# Mutating a nanobody against ribosomal protein uL4

The starting design was a 112-residue nanobody with no well-defined position on its target, large ribosomal subunit protein uL4 from an Acidobacteriota bacterium. All structures and binding effects here came from computation, not experiment.

Target: MKIEMKNWTNKIVGEIDVPESVFAREVNEHLVWEVVRAYLASCRRGTHKTKERGEVAGTGAKPWKQKHTGRARAGHRRSPLWRSGGIVHGPRPRSYVMKVNKKARRAALRGVLSQRLAEGRILVLDTMELDGPKTKDFMKQLETLGIQGEKVLLVDGIENINLDLASRNRPELKMIDARSLNTYEVLNHRWIVATEGSVRSLVEVLS

Starting nanobody: EVQLVESGGGLVQAGGSLRLSCVASGITYDDSFMAWYRQPPGNERDWVATIVMRITEYADSVKGRFTVSRDNAKNTLYLQMNSLEPEDTATYYCWDEFQRIWGQGTLVTVSS

Here is the predicted structure of the unmutated complex.
Amino acid sequence: MKIEMKNWTNKIVGEIDVPESVFAREVNEHLVWEVVRAYLASCRRGTHKTKERGEVAGTGAKPWKQKHTGRARAGHRRSPLWRSGGIVHGPRPRSYVMKVNKKARRAALRGVLSQRLAEGRILVLDTMELDGPKTKDFMKQLETLGIQGEKVLLVDGIENINLDLASRNRPELKMIDARSLNTYEVLNHRWIVATEGSVRSLVEVLS
Amino acid sequence: EVQLVESGGGLVQAGGSLRLSCVASGITYDDSFMAWYRQPPGNERDWVATIVMRITEYADSVKGRFTVSRDNAKNTLYLQMNSLEPEDTATYYCWDEFQRIWGQGTLVTVSS
């Protein structure tokens, strides 16, 4: 299948041929849920990084003082089913508690990439080089592409220092290289803007 | 800055229905990982429902009675609550896992 390739001035400058086995897959939504949940758990090792989260329960942080009937007396946070705290989403499906292996992560990623392409939300550029690192100038480039203000995942190589610097100050923008691309980041962004080279790298990794 | 604002709570008789809304402001997000929680008076917040893309999951206590949905064009998450019971009385909150933020809550009171 073919994807149009554009430049910074929003003109078609070619096309790239990609396999349907990577970019025309159905989404396995249950697998996506498991992959994203595992990813977020790995990012959140340890403690209450987010204060609004730590205040959510209002339940003192005494994990087990146990056997107290009231909260302080019954153990507070020892409730068997909790998740009043932000990152816990209720009981896990027990029959499917599984490790999320590399094959599963790739399958989820193929699906969400295929969805973004089918939605018309993957933009392939011949290059994403910028004249300098200024965010203001970069936002004008995004405006020319018609996606300024949108959540955009920028997929290019680590050598593009100007792109990294220009994008890091905006919460809606994230730069990532093709080898680090994951299902969470694809879902967290409305648009994917990738260089031709990054798309070819994704095909290699996901084939 | 992203904020979540819940609305639609109120007083309803047992067996009645309510629809809660959670409007996101700031950044448009599609396919985000969102959830509804509720905090009964004097208790901790309990999970109610989750949505990722179009897949939904529900706490056992609300299955078949509650339906979560969203309208990405309006940046709005919905919770349709049917066959309400007094045990459903709580402040209901929406949660956005990607932004890691809570809304302010909307109170639902179900009278017997």
């Amino acid at each position: 299948m073919k994807i149009e390739m554009k430049n910074w001035t929003n003109k078609i400058v070619g096309e790239i041929d990609v396999p349907e086995s990577v970019f025309a897959r159905e989404v396995n939504e249950h697998l996506v849920w498991e992959v994203v949940r595992a990813y977020l758990a790995s990012c959140r090792r340890g403690t209450h990084k987010t204060k609004e989260r730590g205040e959510v329960a209002g339940t003192g942080a005494k994990p087990w003082k146990q056997k107290h009937t009231g909260r302080a007396r019954a153990g507070h946070r020892r409730s068997p089913l909790w998740r009043s705290g932000g990152i816990v989403h209720g009981p896990r499906p027990r029959s499917y508690v599984m490790k999320v292996n590399k094959k599963a992560r790739r399958a989820a990623l193929r699906g969400v990439l295929s969805q973004r392409l089918a939605e018309g939300r993957i933009l392939v550029l011949d290059t994403m080089e910028l004249d300098g690192p200024k965010t203001k100038d970069f936002m004008k480039q995004l405006e020319t592409l018609g996606i300024q203000g949108e959540k955009v995942l920028l997929v290019d190589g680590i050598e593009n220092i100007n792109l990294d610097l220009a994008s890091r100050n905006r919460p809606e923008l994230k730069m990532i290289d093709a080898r680090s691309l994951n299902t969470y980041e694809v879902l967290n962004h409305r648009w994917i803007v990738a260089t031709e080279g990054s798309v070819r790298s994704l095909v290699e990794v996901l084939s | 800055e992203v904020q979540l604002v819940e609305s639609g709570g109120g007083l309803v008789q047992a067996g009645g229905s309510l629809r809660l809304s959670c409007v996101a402001s700031g950044i448009t997000y599609d396919d985000s990982f969102m959830a509804w929680y509720r905090q009964p008076p004097g208790n901790e917040r309990d999970w109610v429902a989750t949505i990722v893309m179009r897949i939904t999951e529900y706490a056992d206590s609300v299955k078949g009675r509650f339906t979560v949905s969203r309208d990405n064009a309006k940046n709005t998450l919905y919770l349709q609550m049917n066959s309400l019971e007094p045990e459903d009385t709580a402040t209901y909150y929406c949660w956005d896992e990607f932004q890691r933020i809570w809304g302010q809550g909307t109170l639902v009171t179900v009278s017997s």

Numbering runs sequentially along each chain and follows no antibody scheme. Each variant was built on, and compared with, the best design so far.

## Positions across the three CDRs

Arg54→Trp, in CDR2, lowered predicted affinity. It replaced a flexible positive side chain with a bulky aromatic one, but neither version had a reliable pose, so no contact explained the drop.

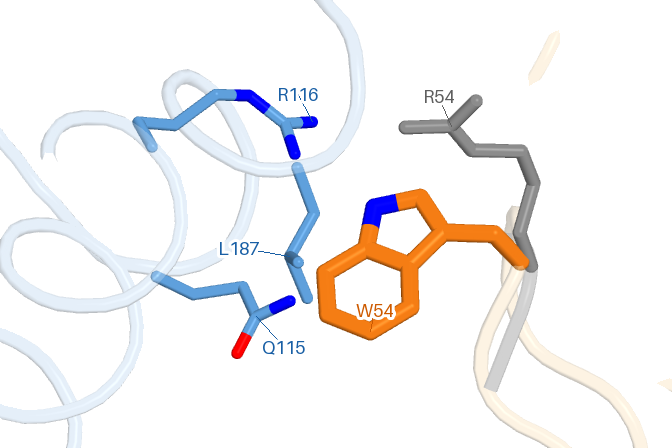
Arg54→Trp near target Gln115, Arg116 and Leu187, with the old side chain overlaid in gray, the new one in orange and target residues in blue. Each close-up shows one of several predicted models, with close polar atoms joined by dashes; the text counts only contacts that most of the models share.

Ile55→Asn/Phe98→Arg, in CDR2 and CDR3, left predicted affinity about the same. Here the model did place the binder, with Asn55 grazing target Glu29 and His30. Arg98 packed against target Lys151 and Asn188, and hydrogen-bonded to Leu187's backbone and, through its own backbone, to Lys151. It also lay near target Arg116, where repulsion may have offset those contacts.

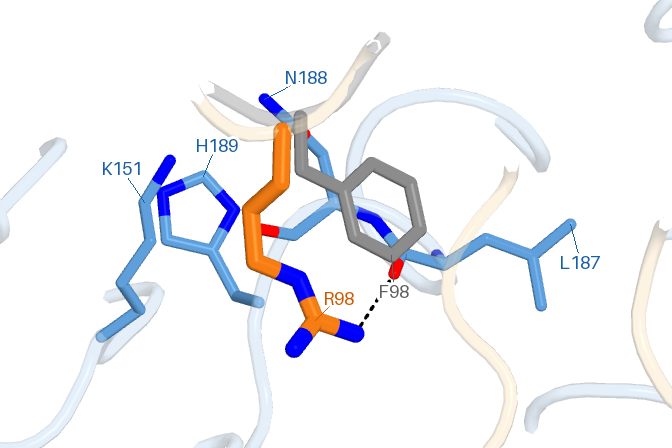
Phe98→Arg beside target Lys151, Leu187, Asn188 and His189.

Phe33→Tyr/Glu57→Met scored level with the start. Adding a hydroxyl in CDR1 and removing a negative charge from CDR2 left the binder's position unresolved.

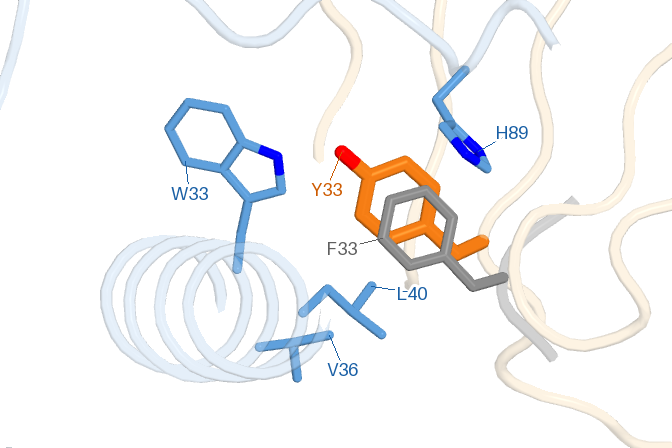
Phe33→Tyr with target Trp33, Val36, Leu40 and His89.

Asp31→Arg/Arg100→Glu made little difference to predicted affinity. These opposite charge reversals in CDR1 and CDR3 produced no dependable pose, and their separate effects could not be told apart.

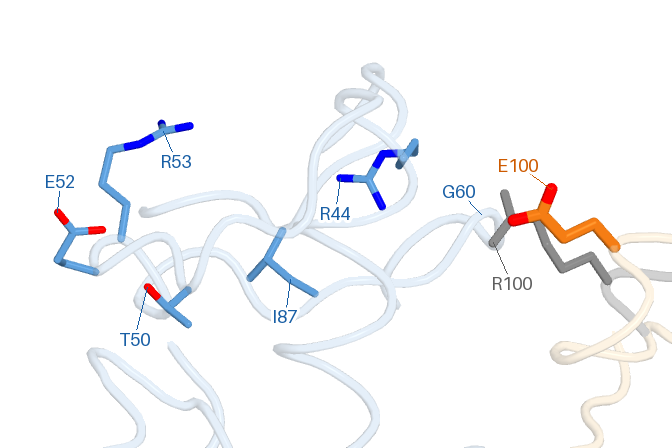
Arg100→Glu with target residues including Arg44, Glu52 and Arg53.

Asp31→Asn/Met53→Glu was predicted to destabilize the complex. CDR1 lost a negative charge, while CDR2 gained one in place of a hydrophobic side chain. With the pose still uncertain, neither mutation could be singled out.

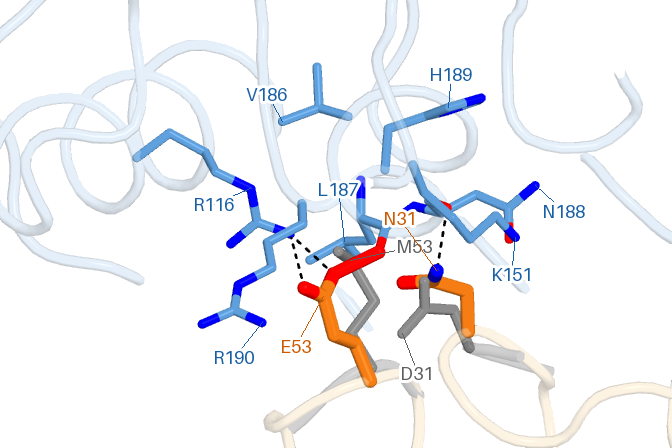
Asp31→Asn/Met53→Glu near target Arg116, Lys151, Leu187 and Arg190.

With Ile27→Val, predicted affinity was essentially unchanged. Trimming one carbon from this CDR1 side chain did not settle the binder's position, and the starting design remained the best so far.

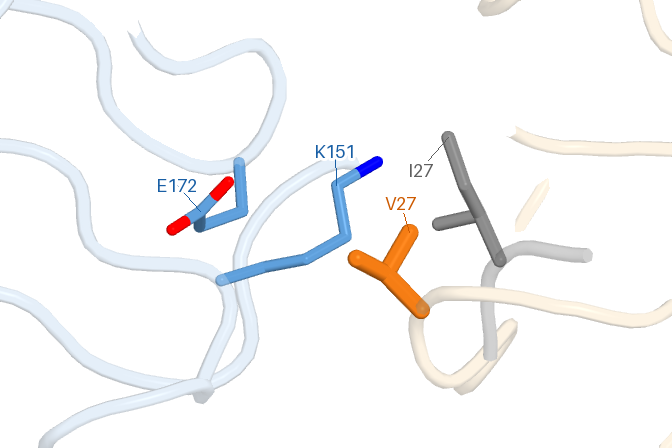
Ile27→Val beside target Lys151 and Glu172.

## Binder positions 52, 57 and 100

Val52→Phe, in CDR2, increased predicted affinity by a large margin. Where the valine design had no clear pose, Phe52 packed against target Val32, Trp33 and Leu187. These residues form a hydrophobic patch joining two helical stretches far apart in sequence. The larger ring probably spanned that patch and buried surface that valine was too short to cover. This variant became the best design so far.

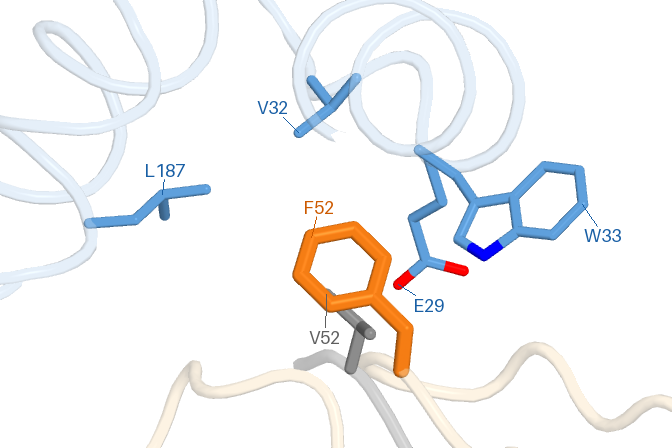
Val52→Phe among target Glu29, Val32, Trp33 and Leu187.

Glu57→Arg/Arg100→Glu scored above the Phe52 design. In CDR2, Arg57 packed on target Trp33, as Glu57 had. In CDR3, Arg100 had sat close to target Arg44, whereas Glu100 made no persistent contact. The pose shifted, and binder Phe33 lost its packing against target Arg37.

Relief of repulsion from Arg44 is one plausible explanation, and arginine's favorable interaction with aromatic rings is another. The credit could not be divided, and both mutations were carried forward alongside Phe52.

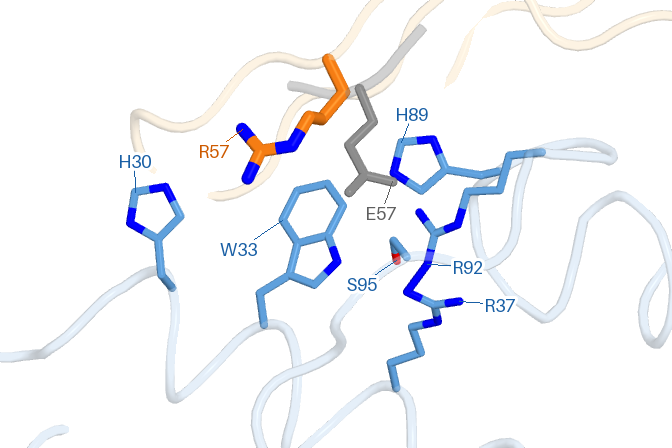
Glu57→Arg with target residues including His30, Trp33, Arg37 and His89.

## Binder positions 33 and 50, facing target Trp33

Phe33→Tyr, this time alone, decreased predicted affinity sharply. Binder Phe33, in CDR1, had packed on target Trp33 and Val36. Tyrosine kept both contacts and added a hydrogen bond to the backbone of Trp33, but the pose moved. The hydroxyl may have been costly to accommodate against the helix, outweighing the new bond. Its earlier, neutral appearance in a pair came when there was no defined interface to disturb.

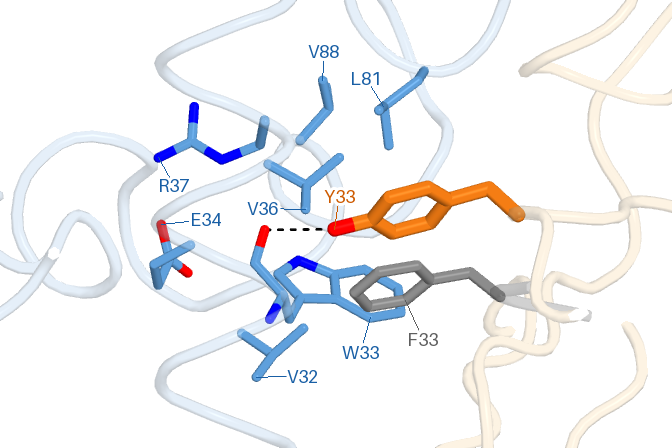
Phe33→Tyr with target residues including Val32, Trp33, Val36 and Arg37.

Thr50→Asn, in CDR2, scored far below the best design so far. Threonine had packed on target Trp33, which asparagine only brushed. As the binder shifted, its Phe33 lost target Val36, its Ile55 lost Trp33 and its Glu97 lost Leu40. A new salt bridge from binder Glu44 to target Arg83, and packing of binder Met53 on target Val32, did not compensate. Threonine's compact, methyl-bearing branch likely suited the indole ring better than a polar amide did.

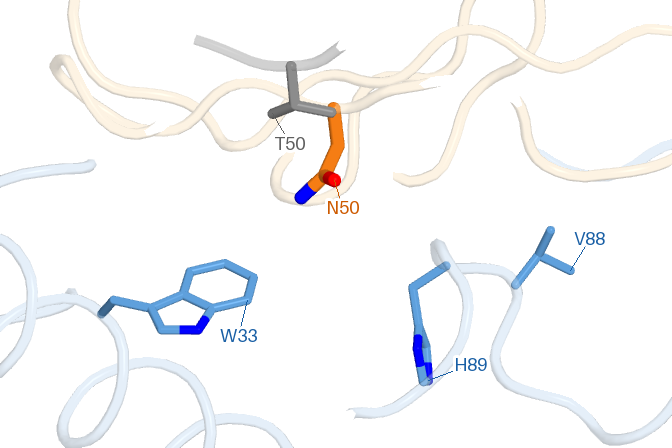
Thr50→Asn beside target Trp33, Val88 and His89.

## Binder positions 54 and 31, facing charged target residues

For Arg54→Tyr, predicted affinity was much lower. Arg54, in CDR2, had both packed against target Glu29 and formed a salt bridge with it. Tyrosine cannot supply that positive charge, and the variant no longer had a reliable pose.

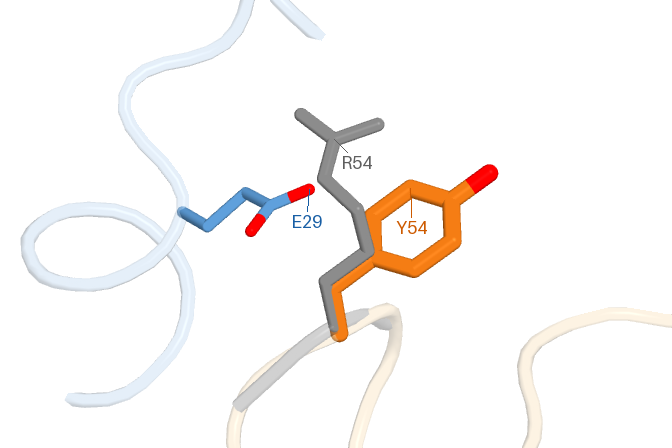
Arg54→Tyr overlaid on the earlier pose, beside target Glu29.

Arg54→Pro was predicted to destabilize the complex severely. Again the arginine that paired with target Glu29 was gone, and the binder could not be placed with confidence. Proline may also have strained the loop. However, tryptophan, tyrosine and proline all fared worse here despite their different shapes, which suggests that the long, positive side chain mattered.

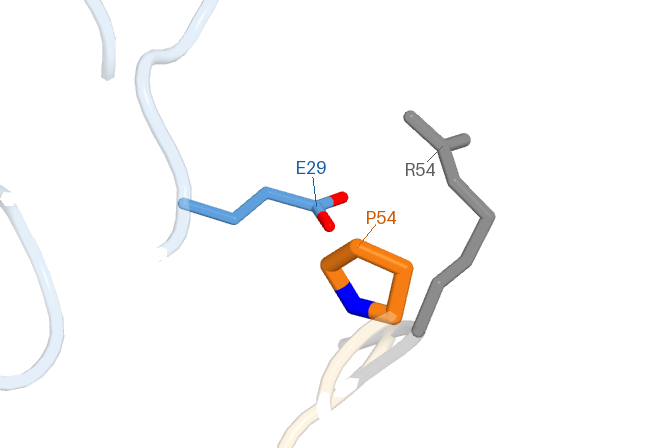
Arg54→Pro overlaid on the earlier pose, beside target Glu29.

Predicted affinity decreased with Asp31→Ser, in CDR1. Aspartate had formed a salt bridge with target Arg116 and packed on Leu187. Serine kept the packing but offered Arg116 only a hydrogen bond, and in the shifted pose binder Glu97 lost target Leu40. A neutral hydroxyl was probably a weaker partner for arginine than a carboxylate. The earlier Arg31 and Asn31 variants said little about this, since both had a second mutation and lacked a clear pose.

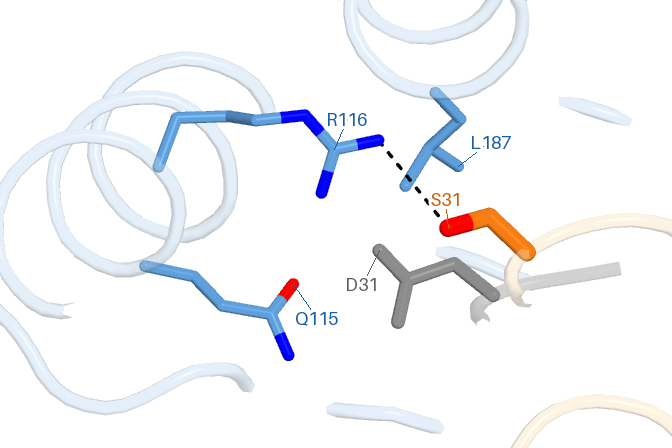
Asp31→Ser with target Gln115, Arg116 and Leu187.

## CDR2 positions 55 and 57

Ile55→Thr brought a large decrease in predicted affinity. Isoleucine had packed across target Glu29, His30 and Trp33, while the smaller, more polar threonine only skimmed Glu29. The pose changed, and binder Phe33, Thr50 and Arg54 lost packing on target Val36, Trp33 and Glu29, respectively. Binder Ile27, Tyr29 and Arg54 found new partners in target Pro171, Tyr184 and Glu119, without making up the loss.

Isoleucine's hydrophobic bulk seems to have helped seat CDR2 in this pose. Asn55 had been tolerated earlier, but only alongside another mutation and before this interface had formed.

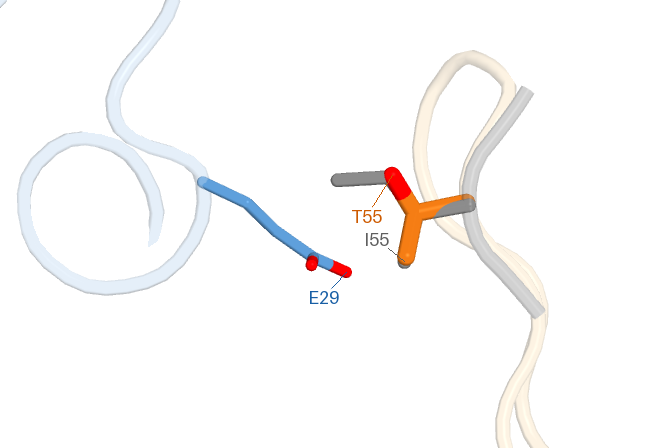
Ile55→Thr beside target Glu29.

Arg57→Asp scored below the best design so far. Arginine had packed on target Trp33, but aspartate made only a glancing contact with target Pro91, and the pose shifted. Because glutamate had also reached Trp33, the shorter side chain may have mattered as much as the reversed charge.

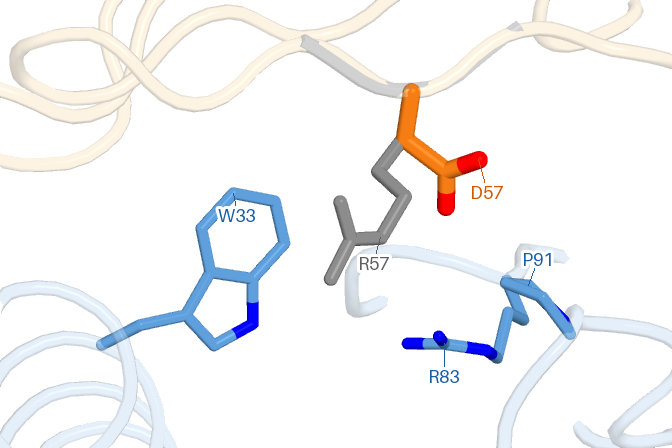
Arg57→Asp with target Trp33, Arg83 and Pro91.

## The resulting complex

The best design overall carried Val52→Phe/Glu57→Arg/Arg100→Glu. Its predicted affinity was far higher than the start's, and its interface was modelled with confidence.

Final nanobody: EVQLVESGGGLVQAGGSLRLSCVASGITYDDSFMAWYRQPPGNERDWVATIFMRITRYADSVKGRFTVSRDNAKNTLYLQMNSLEPEDTATYYCWDEFQEIWGQGTLVTVSS

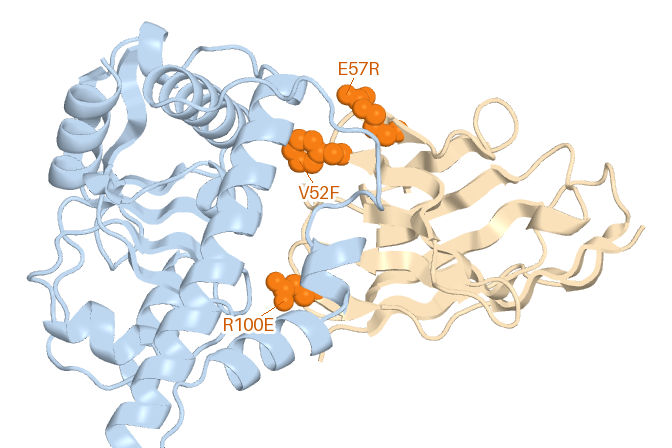
The whole final complex, with the target in pale blue, the binder in pale orange and the mutated side chains as orange spheres.

## What this target wants from a binder

The predictions favor hydrophobic coverage of target Val32, Trp33, Val36 and Leu187. On the binder, that means phenylalanine at 52 and 33, compact threonine at 50, isoleucine at 55 and a long side chain such as arginine at 57. All five touched target Trp33. Binder Phe98 extended the packing to target Leu40, Tyr184 and Asn188, and framework Trp47 rested on target His89 and Gly90.

Around that core, the predictions favor complementary charges: binder Arg54 against target Glu29, and binder Asp31 against target Arg116. Binder Asp30 and Glu97 also paired with target Arg190 and Arg44, though neither was tested by mutation.

They argue against adding a hydroxyl at binder position 33, an amide at 50, a smaller polar residue at 55 or aspartate at 57, and against removing the charge at 54 or 31. A positive residue at 100, near target Arg44, may also be worth avoiding. At this site, new polar contacts did not make up for disturbed hydrophobic packing in the models.